Target, a DUF6894 domain-containing protein from Sphingomonadaceae: MTRYHLNLFNDTDILDEEGQDFPNIAAAVAEAVRSARDIIAEHVLTGRTIHLQHRMEVTDPEGRLLSTVRFGDVVRFEQ

Starting nanobody, numbered sequentially: QVQLQESGGGLEQAGDSLRLSCAASGLTFSLNGMGWFRQAPGKEREFVAYISGGGYFKYYTNSVKGRFTISRDNAKNTVYLQMNSLKPEDTAVYYCARAFFYLDSGTPVEADYWGQGTQVTVSS

Structure prediction before any mutation:
Amino acid sequence: MTRYHLNLFNDTDILDEEGQDFPNIAAAVAEAVRSARDIIAEHVLTGRTIHLQHRMEVTDPEGRLLSTVRFGDVVRFEQ
Amino acid sequence: QVQLQESGGGLEQAGDSLRLSCAASGLTFSLNGMGWFRQAPGKEREFVAYISGGGYFKYYTNSVKGRFTISRDNAKNTVYLQMNSLKPEDTAVYYCARAFFYLDSGTPVEADYWGQGTQVTVSS
């Protein structure tokens, strides 16, 4: 288990100061994807704008960037 | 019909800890964000903590960061607030709510269903 921080970046930064333990980086990224999808779903339910350029960053406890999850990459639309 | 019931309030001394619980029914719990709000006598209800449906995205008002922890158990349809290092300023009625997180707002958490509240009193 390794500690990761799932930070949200938009017009303001919302940092995950507690962090959470995951077995590996892939598990932490999967939960960042779920968190982004949760936020998108709440915007859909209320008719608010979805900003596809917003992102979550997965970091180690020292703040080193390990992965980026963009909101536009966690949902798909068909033309 | 959505129903939210808080429990766990009480009288504590400054520096003590207390854990609040909120049982939810009438909604698909794991698809809904949840929050805790509080209202001190003579004041407006204020946001305390938010947790996303999946349980991994959390957001706190500044005055409780590092002291309070929100969590949820989706198998039990329950949300929790662990309150550590309590201060007299934390005295309030605490409300559980179904909540929404919005990225484009200065007050980024709103709620539309509320519990009845549980009293937390912290003496110096």

Every structure and effect below is computed, and none has been confirmed by experiment.

## Mutant 1: position 56

Our model suggests that p.Tyr56Glu hinders recognition of the target. In the starting binder, Tyr56 of CDR2 rests against target Gln20, Phe22 and Glu31 and makes a backbone hydrogen bond to Gln20. The mutant has no reliable pose, so its contacts are unknown. Glutamate removes the ring and would bring negative charge near Glu31, both plausible costs. The starting design remains the running best.

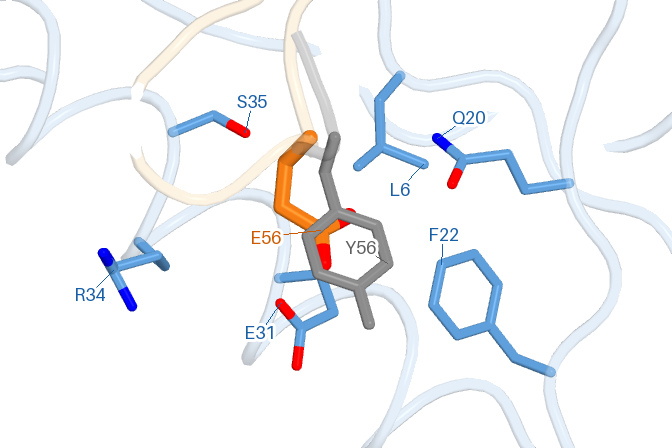
p.Tyr56Glu laid onto the earlier pose, with the old side chain gray, the new one orange, and target residues including Gln20, Phe22 and Glu31 blue. The close-ups each come from a single predicted structure, whose polar contacts are dashed; only those that persist from model to model count as bonds in the text.

## Mutant 2: positions 30 and 101

Relative to the running best, a binder with p.Ser30Gln and p.Phe101Tyr is predicted to bind worse. Ser30 in CDR1 makes a backbone hydrogen bond to target Arg34, while Phe101 in CDR3 lies on a hydrophobic patch of target Leu8, Ile14 and Ile39. An added hydroxyl may suit that patch poorly, but the mutant cannot be placed with confidence and the mutations cannot be judged separately. Neither is kept.

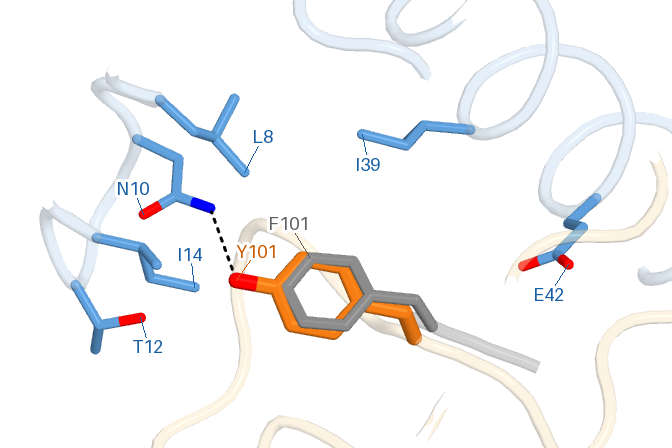
p.Phe101Tyr with target Leu8, Ile14, Ile39 and Glu42.

## Mutant 3: positions 52 and 100

Together, p.Ser52Thr and p.Phe100His make the binder superior to the running best in predicted binding. In CDR2, Thr52 still touches target Asp38 but lacks serine's hydrogen bond to it. In CDR3, Phe100 lay against target Glu42 and Thr46, whereas His100 hydrogen-bonds to Glu42 as binder Tyr50 and Phe101 give up their bonds to it. A polar ring may suit this carboxylate better, though either mutation could be responsible. Both are carried forward.

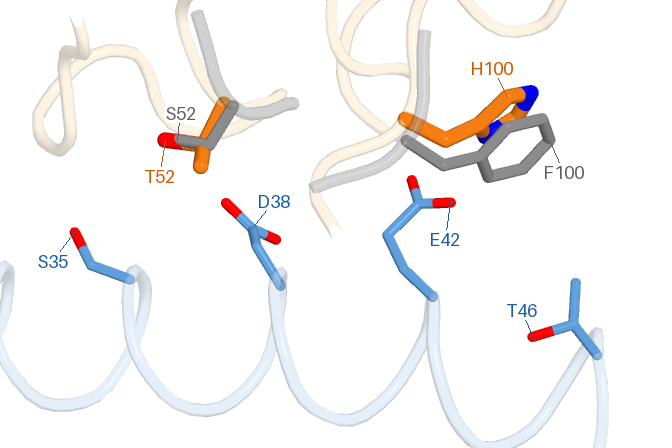
p.Ser52Thr and p.Phe100His with target Asp38, Glu42 and Thr46.

## Mutant 4: positions 54 and 56

With p.Gly54Trp and p.Tyr56Arg, the binder is expected to bind the target worse. Gly54 in CDR2 comes close enough to target Asp38 for a backbone hydrogen bond, so there may be little room for tryptophan. Arginine also removes the ring that covered target Phe22 and Glu31. No dependable pose emerges to test either idea, and the pair is dropped.

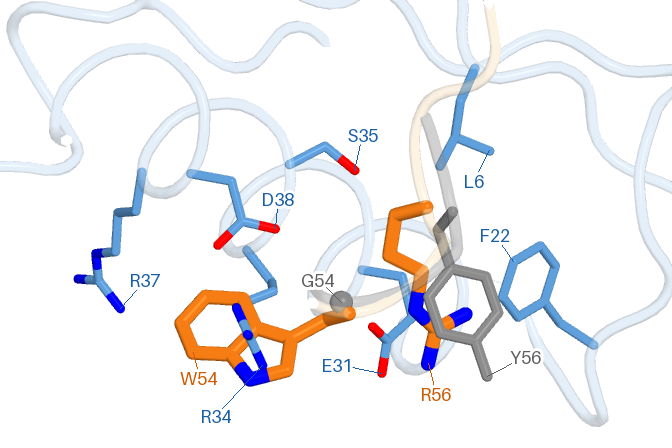
p.Gly54Trp and p.Tyr56Arg laid onto the earlier pose, with target Phe22, Glu31, Arg34 and Asp38.

## Mutant 5: position 54

For p.Gly54Pro, the predicted call is worse. Proline touches target Asp38 but has no backbone NH to donate, and glycine's hydrogen bond disappears. Binder Tyr56 trades target Gln20 and Phe22 for Arg34 and Ser35, and binder Ser30 loses its bond to Arg34. Although Thr52 gains a bond to Asp38, the loop seems to fit best with a small, flexible residue here. Glycine stays.

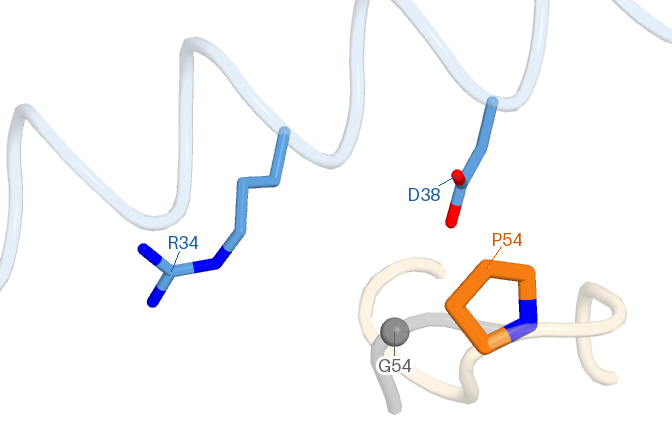
p.Gly54Pro with target Arg34 and Asp38.

## Mutant 6: positions 30 and 59

Our model suggests that combining p.Ser30Thr and p.Tyr59Phe weakens recognition of the target. Thr30 keeps the backbone bond to target Arg34, and Phe59 in CDR2 leans on target Ile14 as tyrosine did. The contacts do not explain the loss, and both mutations are discarded.

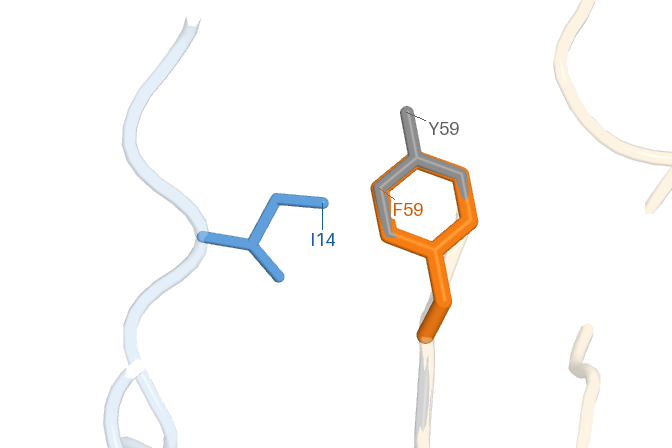
p.Tyr59Phe with target Ile14.

## Mutant 7: position 108

Relative to the running best, the p.Pro108Arg mutant is predicted to bind far better. Pro108 in CDR3 has no consistent target contact, and arginine sits near target Arg48, a pairing of like charges that cannot readily explain the gain. However, binder Asp104 now touches target Thr49 and makes a backbone hydrogen bond to His51, while binder Leu103 leaves Ile39. Removing proline may let CDR3 settle against this target loop. The mutant becomes the running best.

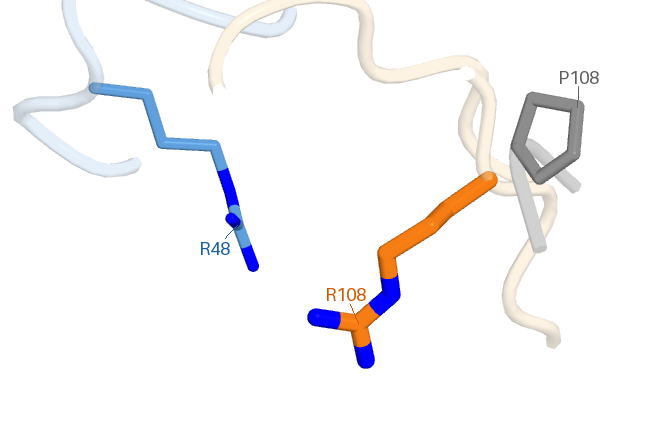
p.Pro108Arg with target Arg48.

## Mutant 8: positions 30 and 101

In modelled binding, p.Ser30Gln with p.Phe101Trp leaves the binder far inferior to the running best. Gln30 loses the bond to target Arg34, while Trp101 covers the same Leu8, Ile14 and Ile39 patch as phenylalanine. Binder Tyr56 leaves target Gln20 and Phe22, and His100 loses its bond to Glu42, although CDR2 gains bonds to Asp38 and Glu42. The larger ring may displace the binder, but Gln30 could equally be responsible. Neither is kept.

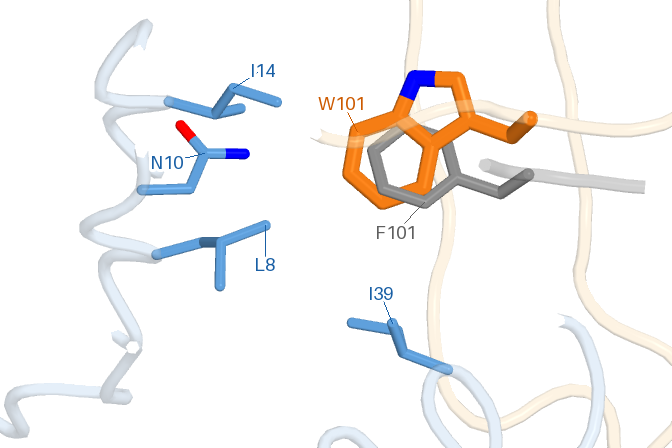
p.Phe101Trp with target Leu8, Asn10, Ile14 and Ile39.

## Mutant 9: position 101

On its own, p.Phe101Glu is expected to make the binder bind far worse. No trustworthy pose is found. A carboxylate among target Leu8, Ile14 and Ile39 would have to shed water without an opposite charge to compensate, which suggests that this position needs a nonpolar side chain. The mutation is dropped.

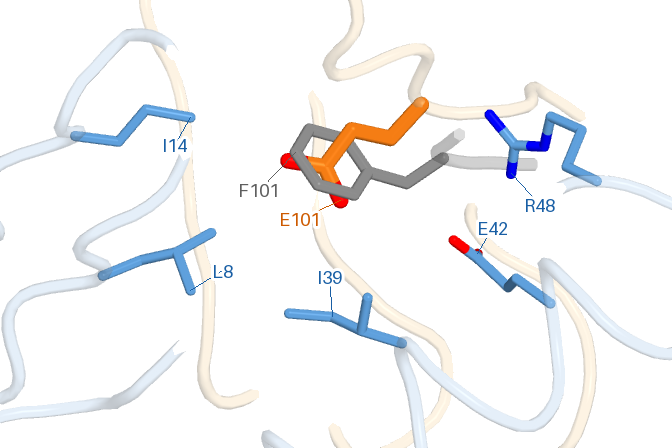
p.Phe101Glu with target Leu8, Ile14, Ile39 and Glu42.

## Mutant 10: position 52

For p.Thr52His, the computed call is far worse. Histidine keeps threonine's contact with target Asp38 and adds a hydrogen bond to Ser35. Yet the backbone bonds from binder Ser30 to target Arg34 and from Gly54 to Asp38 both vanish. The ring probably holds the loops away from the helix, where serine and threonine fit, so a new hydrogen bond need not be a net gain. Thr52 stays.

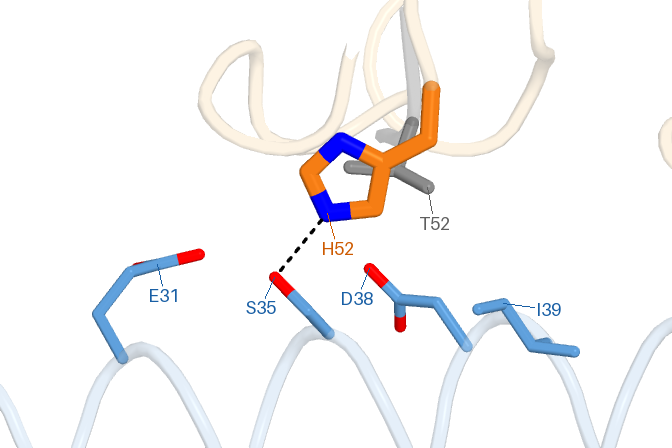
p.Thr52His with target Ser35, Asp38 and Ile39.

## Mutant 11: position 104

Our model suggests that p.Asp104Ser impairs recognition of the target. Asp104 in CDR3 forms a salt bridge with target Arg48, touches Thr49 and makes a backbone bond to His51. Serine, shorter and uncharged, only grazes Arg48. The acid appears to anchor CDR3 to this target loop, and it is retained.

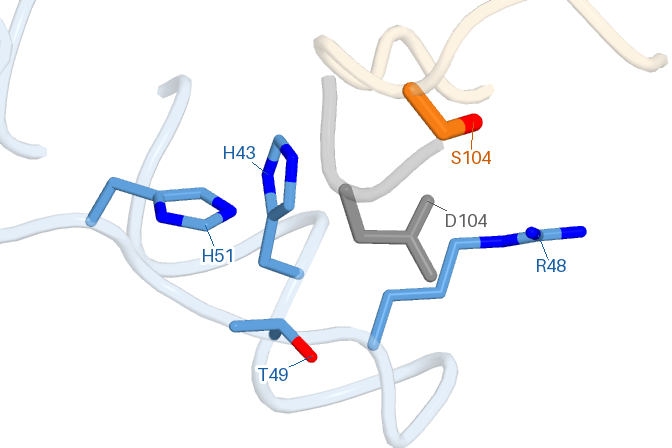
p.Asp104Ser with target Arg48, Thr49 and His51.

## Mutant 12: positions 59 and 102

Relative to the running best, a binder carrying p.Tyr59Arg and p.Tyr102Arg is predicted to bind far worse. Arg59 still reaches target Ile14. In CDR3, Tyr102 spanned target Glu42, Thr46 and Arg48, but Arg102 retains only Arg48, and binder His100 loses its bond to Glu42. Repulsion is plausible, though Arg108 is tolerated near the same charge and Arg59 may contribute. The pair is rejected.

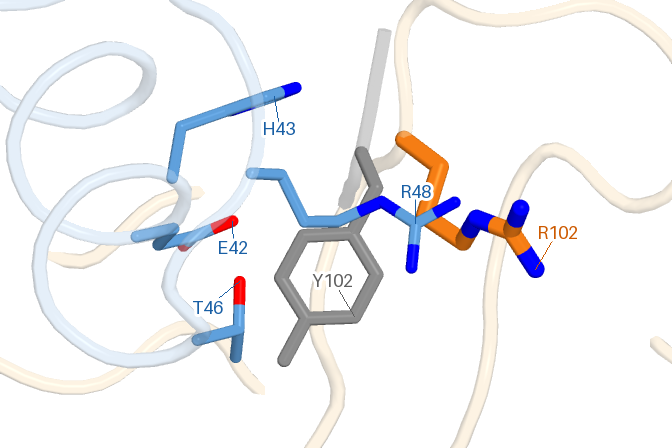
p.Tyr102Arg with target Glu42, Thr46 and Arg48.

## Mutant 13: position 103

In predicted binding, p.Leu103Lys makes the binder far inferior to the running best. Leu103 in CDR3 nestles among target Leu8, His54 and Phe71, with a backbone bond to His43. Lysine loses Phe71 but reaches Ile14, forms a salt bridge with Asp11 and bonds to the Thr12 backbone. These polar gains apparently cannot replace leucine's fit in a largely hydrophobic pocket. Leucine stays.

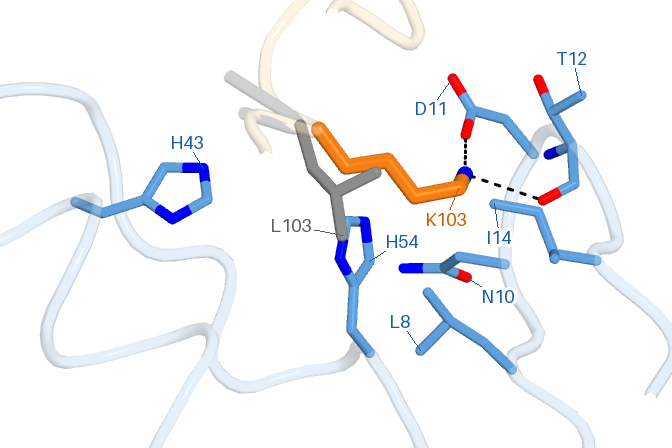
p.Leu103Lys with target Leu8, Asp11, Thr12, His54 and Phe71.

## Mutant 14: positions 32 and 102

With p.Asn32Val and p.Tyr102Leu, the binder is expected to bind the target better. Asn32 in CDR1 had no lasting target contact, and valine only brushes target Glu42. Leu102 rests on target His43 in place of tyrosine's Glu42, Thr46 and Arg48. Glu42 gains a backbone bond from binder Gly33 and a salt bridge with Arg98, while His100 reaches Thr46. The pair may give these neighbors better access to the helix, though neither mutation is tested alone. Both join the running best.

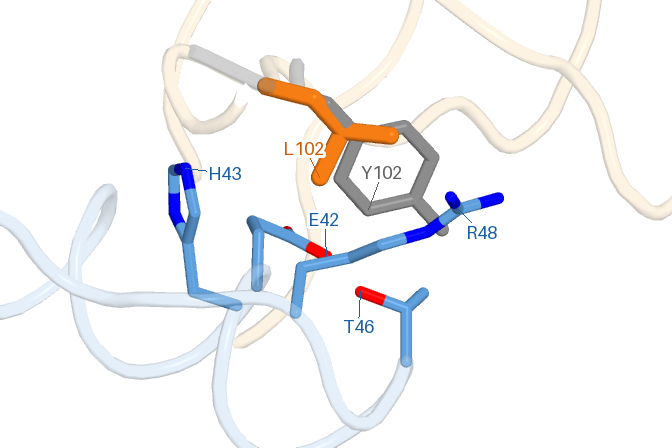
p.Tyr102Leu with target Glu42, His43, Thr46 and Arg48.

## Mutant 15: position 101

For p.Phe101Leu, the predicted call is better. Of phenylalanine's target partners Leu8, Ile14 and Ile39, leucine keeps only Ile39. However, binder Phe57 now reaches target Met56, and Leu103 regains Ile39 while leaving His54. A smaller residue that is still nonpolar probably lets its neighbors fit more snugly, consistent with the setbacks in mutants carrying tyrosine, tryptophan or glutamate here. Leu101 is carried forward.

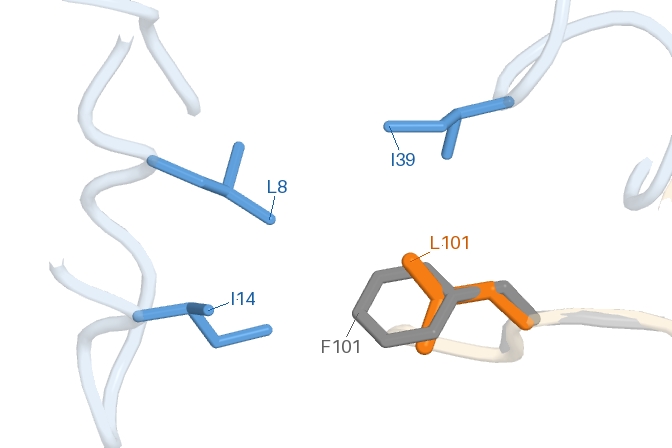
p.Phe101Leu with target Leu8, Ile14 and Ile39.

## Mutant 16: position 103

Our model suggests that p.Leu103Glu greatly hinders recognition of the target. Glutamate hydrogen-bonds to target Asn10 and His54 and stays against Ile39 and His43, but abandons Leu8 and Phe71. Binder Asp104 also loses its hold on target Thr49 and His51. With both charges faring badly, the pocket seems to call for hydrophobic filling. Leu103 is retained.

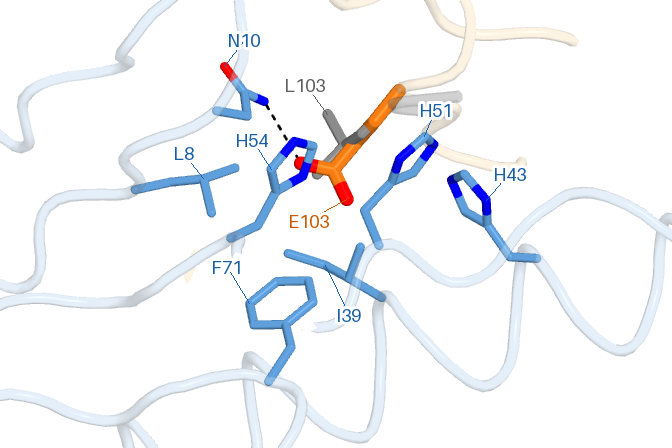
p.Leu103Glu with target Leu8, Asn10, His43, His54 and Phe71.

## Mutant 17: positions 53 and 57

Relative to the running best, p.Gly53Thr with p.Phe57Tyr is predicted to bind far worse. In CDR2, Gly53 only skims target Arg34 and Asp38, whereas threonine contacts Glu42 and makes a backbone bond to it. Tyr57 keeps target Leu8, Ile39 and Met56 but swaps Ile14 for Ser35. CDR2 gains bonds to Asp38, yet binder Ser30 loses Arg34 and Tyr56 loses Gln20 and Phe22. Added bulk at either position may shift the loop. Both mutations are dropped.

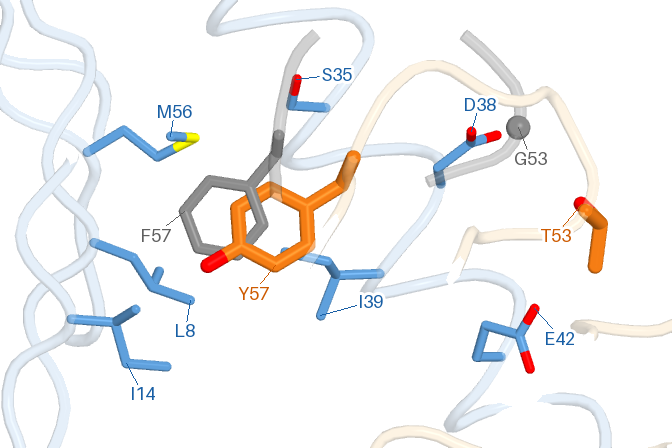
p.Gly53Thr and p.Phe57Tyr with target Leu8, Ile14, Ser35, Ile39, Glu42 and Met56.

## Mutant 18: positions 58 and 59

In modelled binding, p.Lys58Val and p.Tyr59Phe together leave the binder far inferior to the running best. Lys58 in CDR2 has only a glancing contact with target Ile14, which valine loses, while Phe59 preserves tyrosine's contact there. Again CDR2 gains bonds to target Asp38 and Glu42 as binder Ser30 and Tyr56 lose their hold on Arg34, Gln20 and Phe22. That rearrangement may be the cost, but its cause is unclear. Neither mutation is kept.

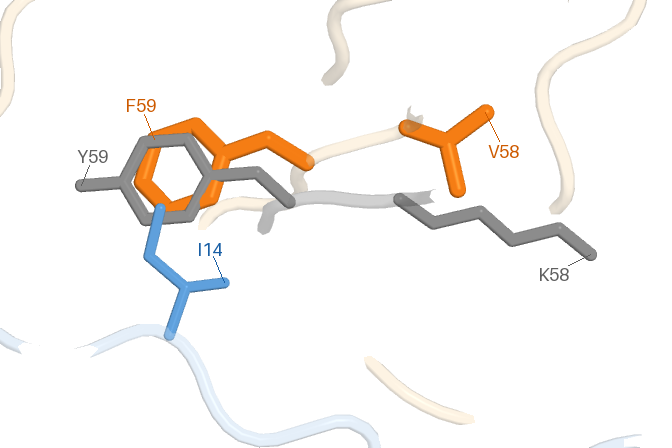
p.Lys58Val and p.Tyr59Phe with target Ile14.

## Mutant 19: position 59

With p.Tyr59Gln, the binder is expected to bind the target worse. Glutamine still touches target Ile14, so the contacts offer no clear reason. Since mutants with phenylalanine or arginine here also fall behind, tyrosine's ring and hydroxyl may both matter, though only glutamine is tested alone. Tyr59 stays.

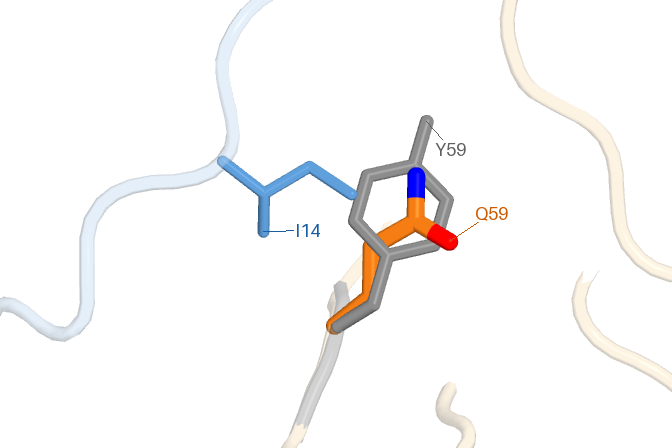
p.Tyr59Gln with target Ile14.

## The resulting design

The overall best is mutant 15, which carries p.Asn32Val, p.Ser52Thr, p.Phe100His, p.Phe101Leu, p.Tyr102Leu and p.Pro108Arg. It has a confidently modelled interface and is predicted to bind far better than the starting nanobody.

Its sequence: QVQLQESGGGLEQAGDSLRLSCAASGLTFSLVGMGWFRQAPGKEREFVAYITGGGYFKYYTNSVKGRFTISRDNAKNTVYLQMNSLKPEDTAVYYCARAHLLLDSGTRVEADYWGQGTQVTVSS

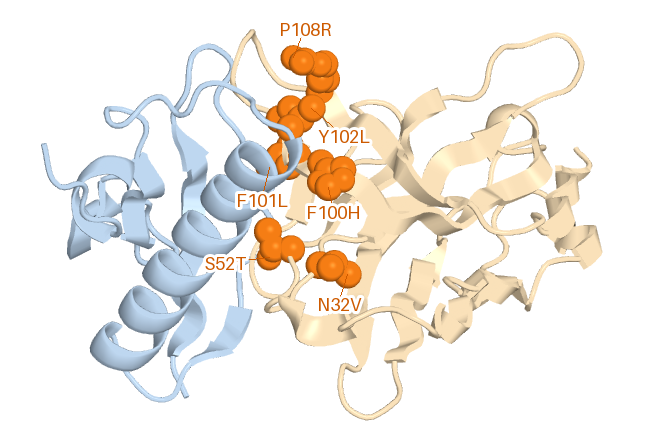
The final complex, with the target pale blue, the binder pale orange and side chains that differ from the start as orange spheres.

## What this target wants

The predictions favor a hydrophobic center, with binder Phe57, Leu101 and Leu103 covering target Leu8, Ile14, Ile39, Met56 and Phe71. Leucine outperforms phenylalanine at 101, and charge at 101 or 103 is best avoided, even when it brings new polar contacts.

Along the target helix, they favor small residues at binder positions 52 to 54 and preserved backbone bonds from Ser30 to Arg34 and from Gly54 to Asp38. Binder Tyr56 is best left against target Gln20, Phe22 and Glu31, and Tyr59 against Ile14. Target Glu42 suits polar partners, supplied by binder Arg98, His100 and the Gly33 backbone. His100 and the neighboring Leu102 are each supported only as part of a pair.

At the target's Arg48 loop, the predictions favor an acid at binder position 104, alongside the salt bridge from Glu110. They also strongly favor arginine over proline at 108, probably through its effect on the shape of CDR3.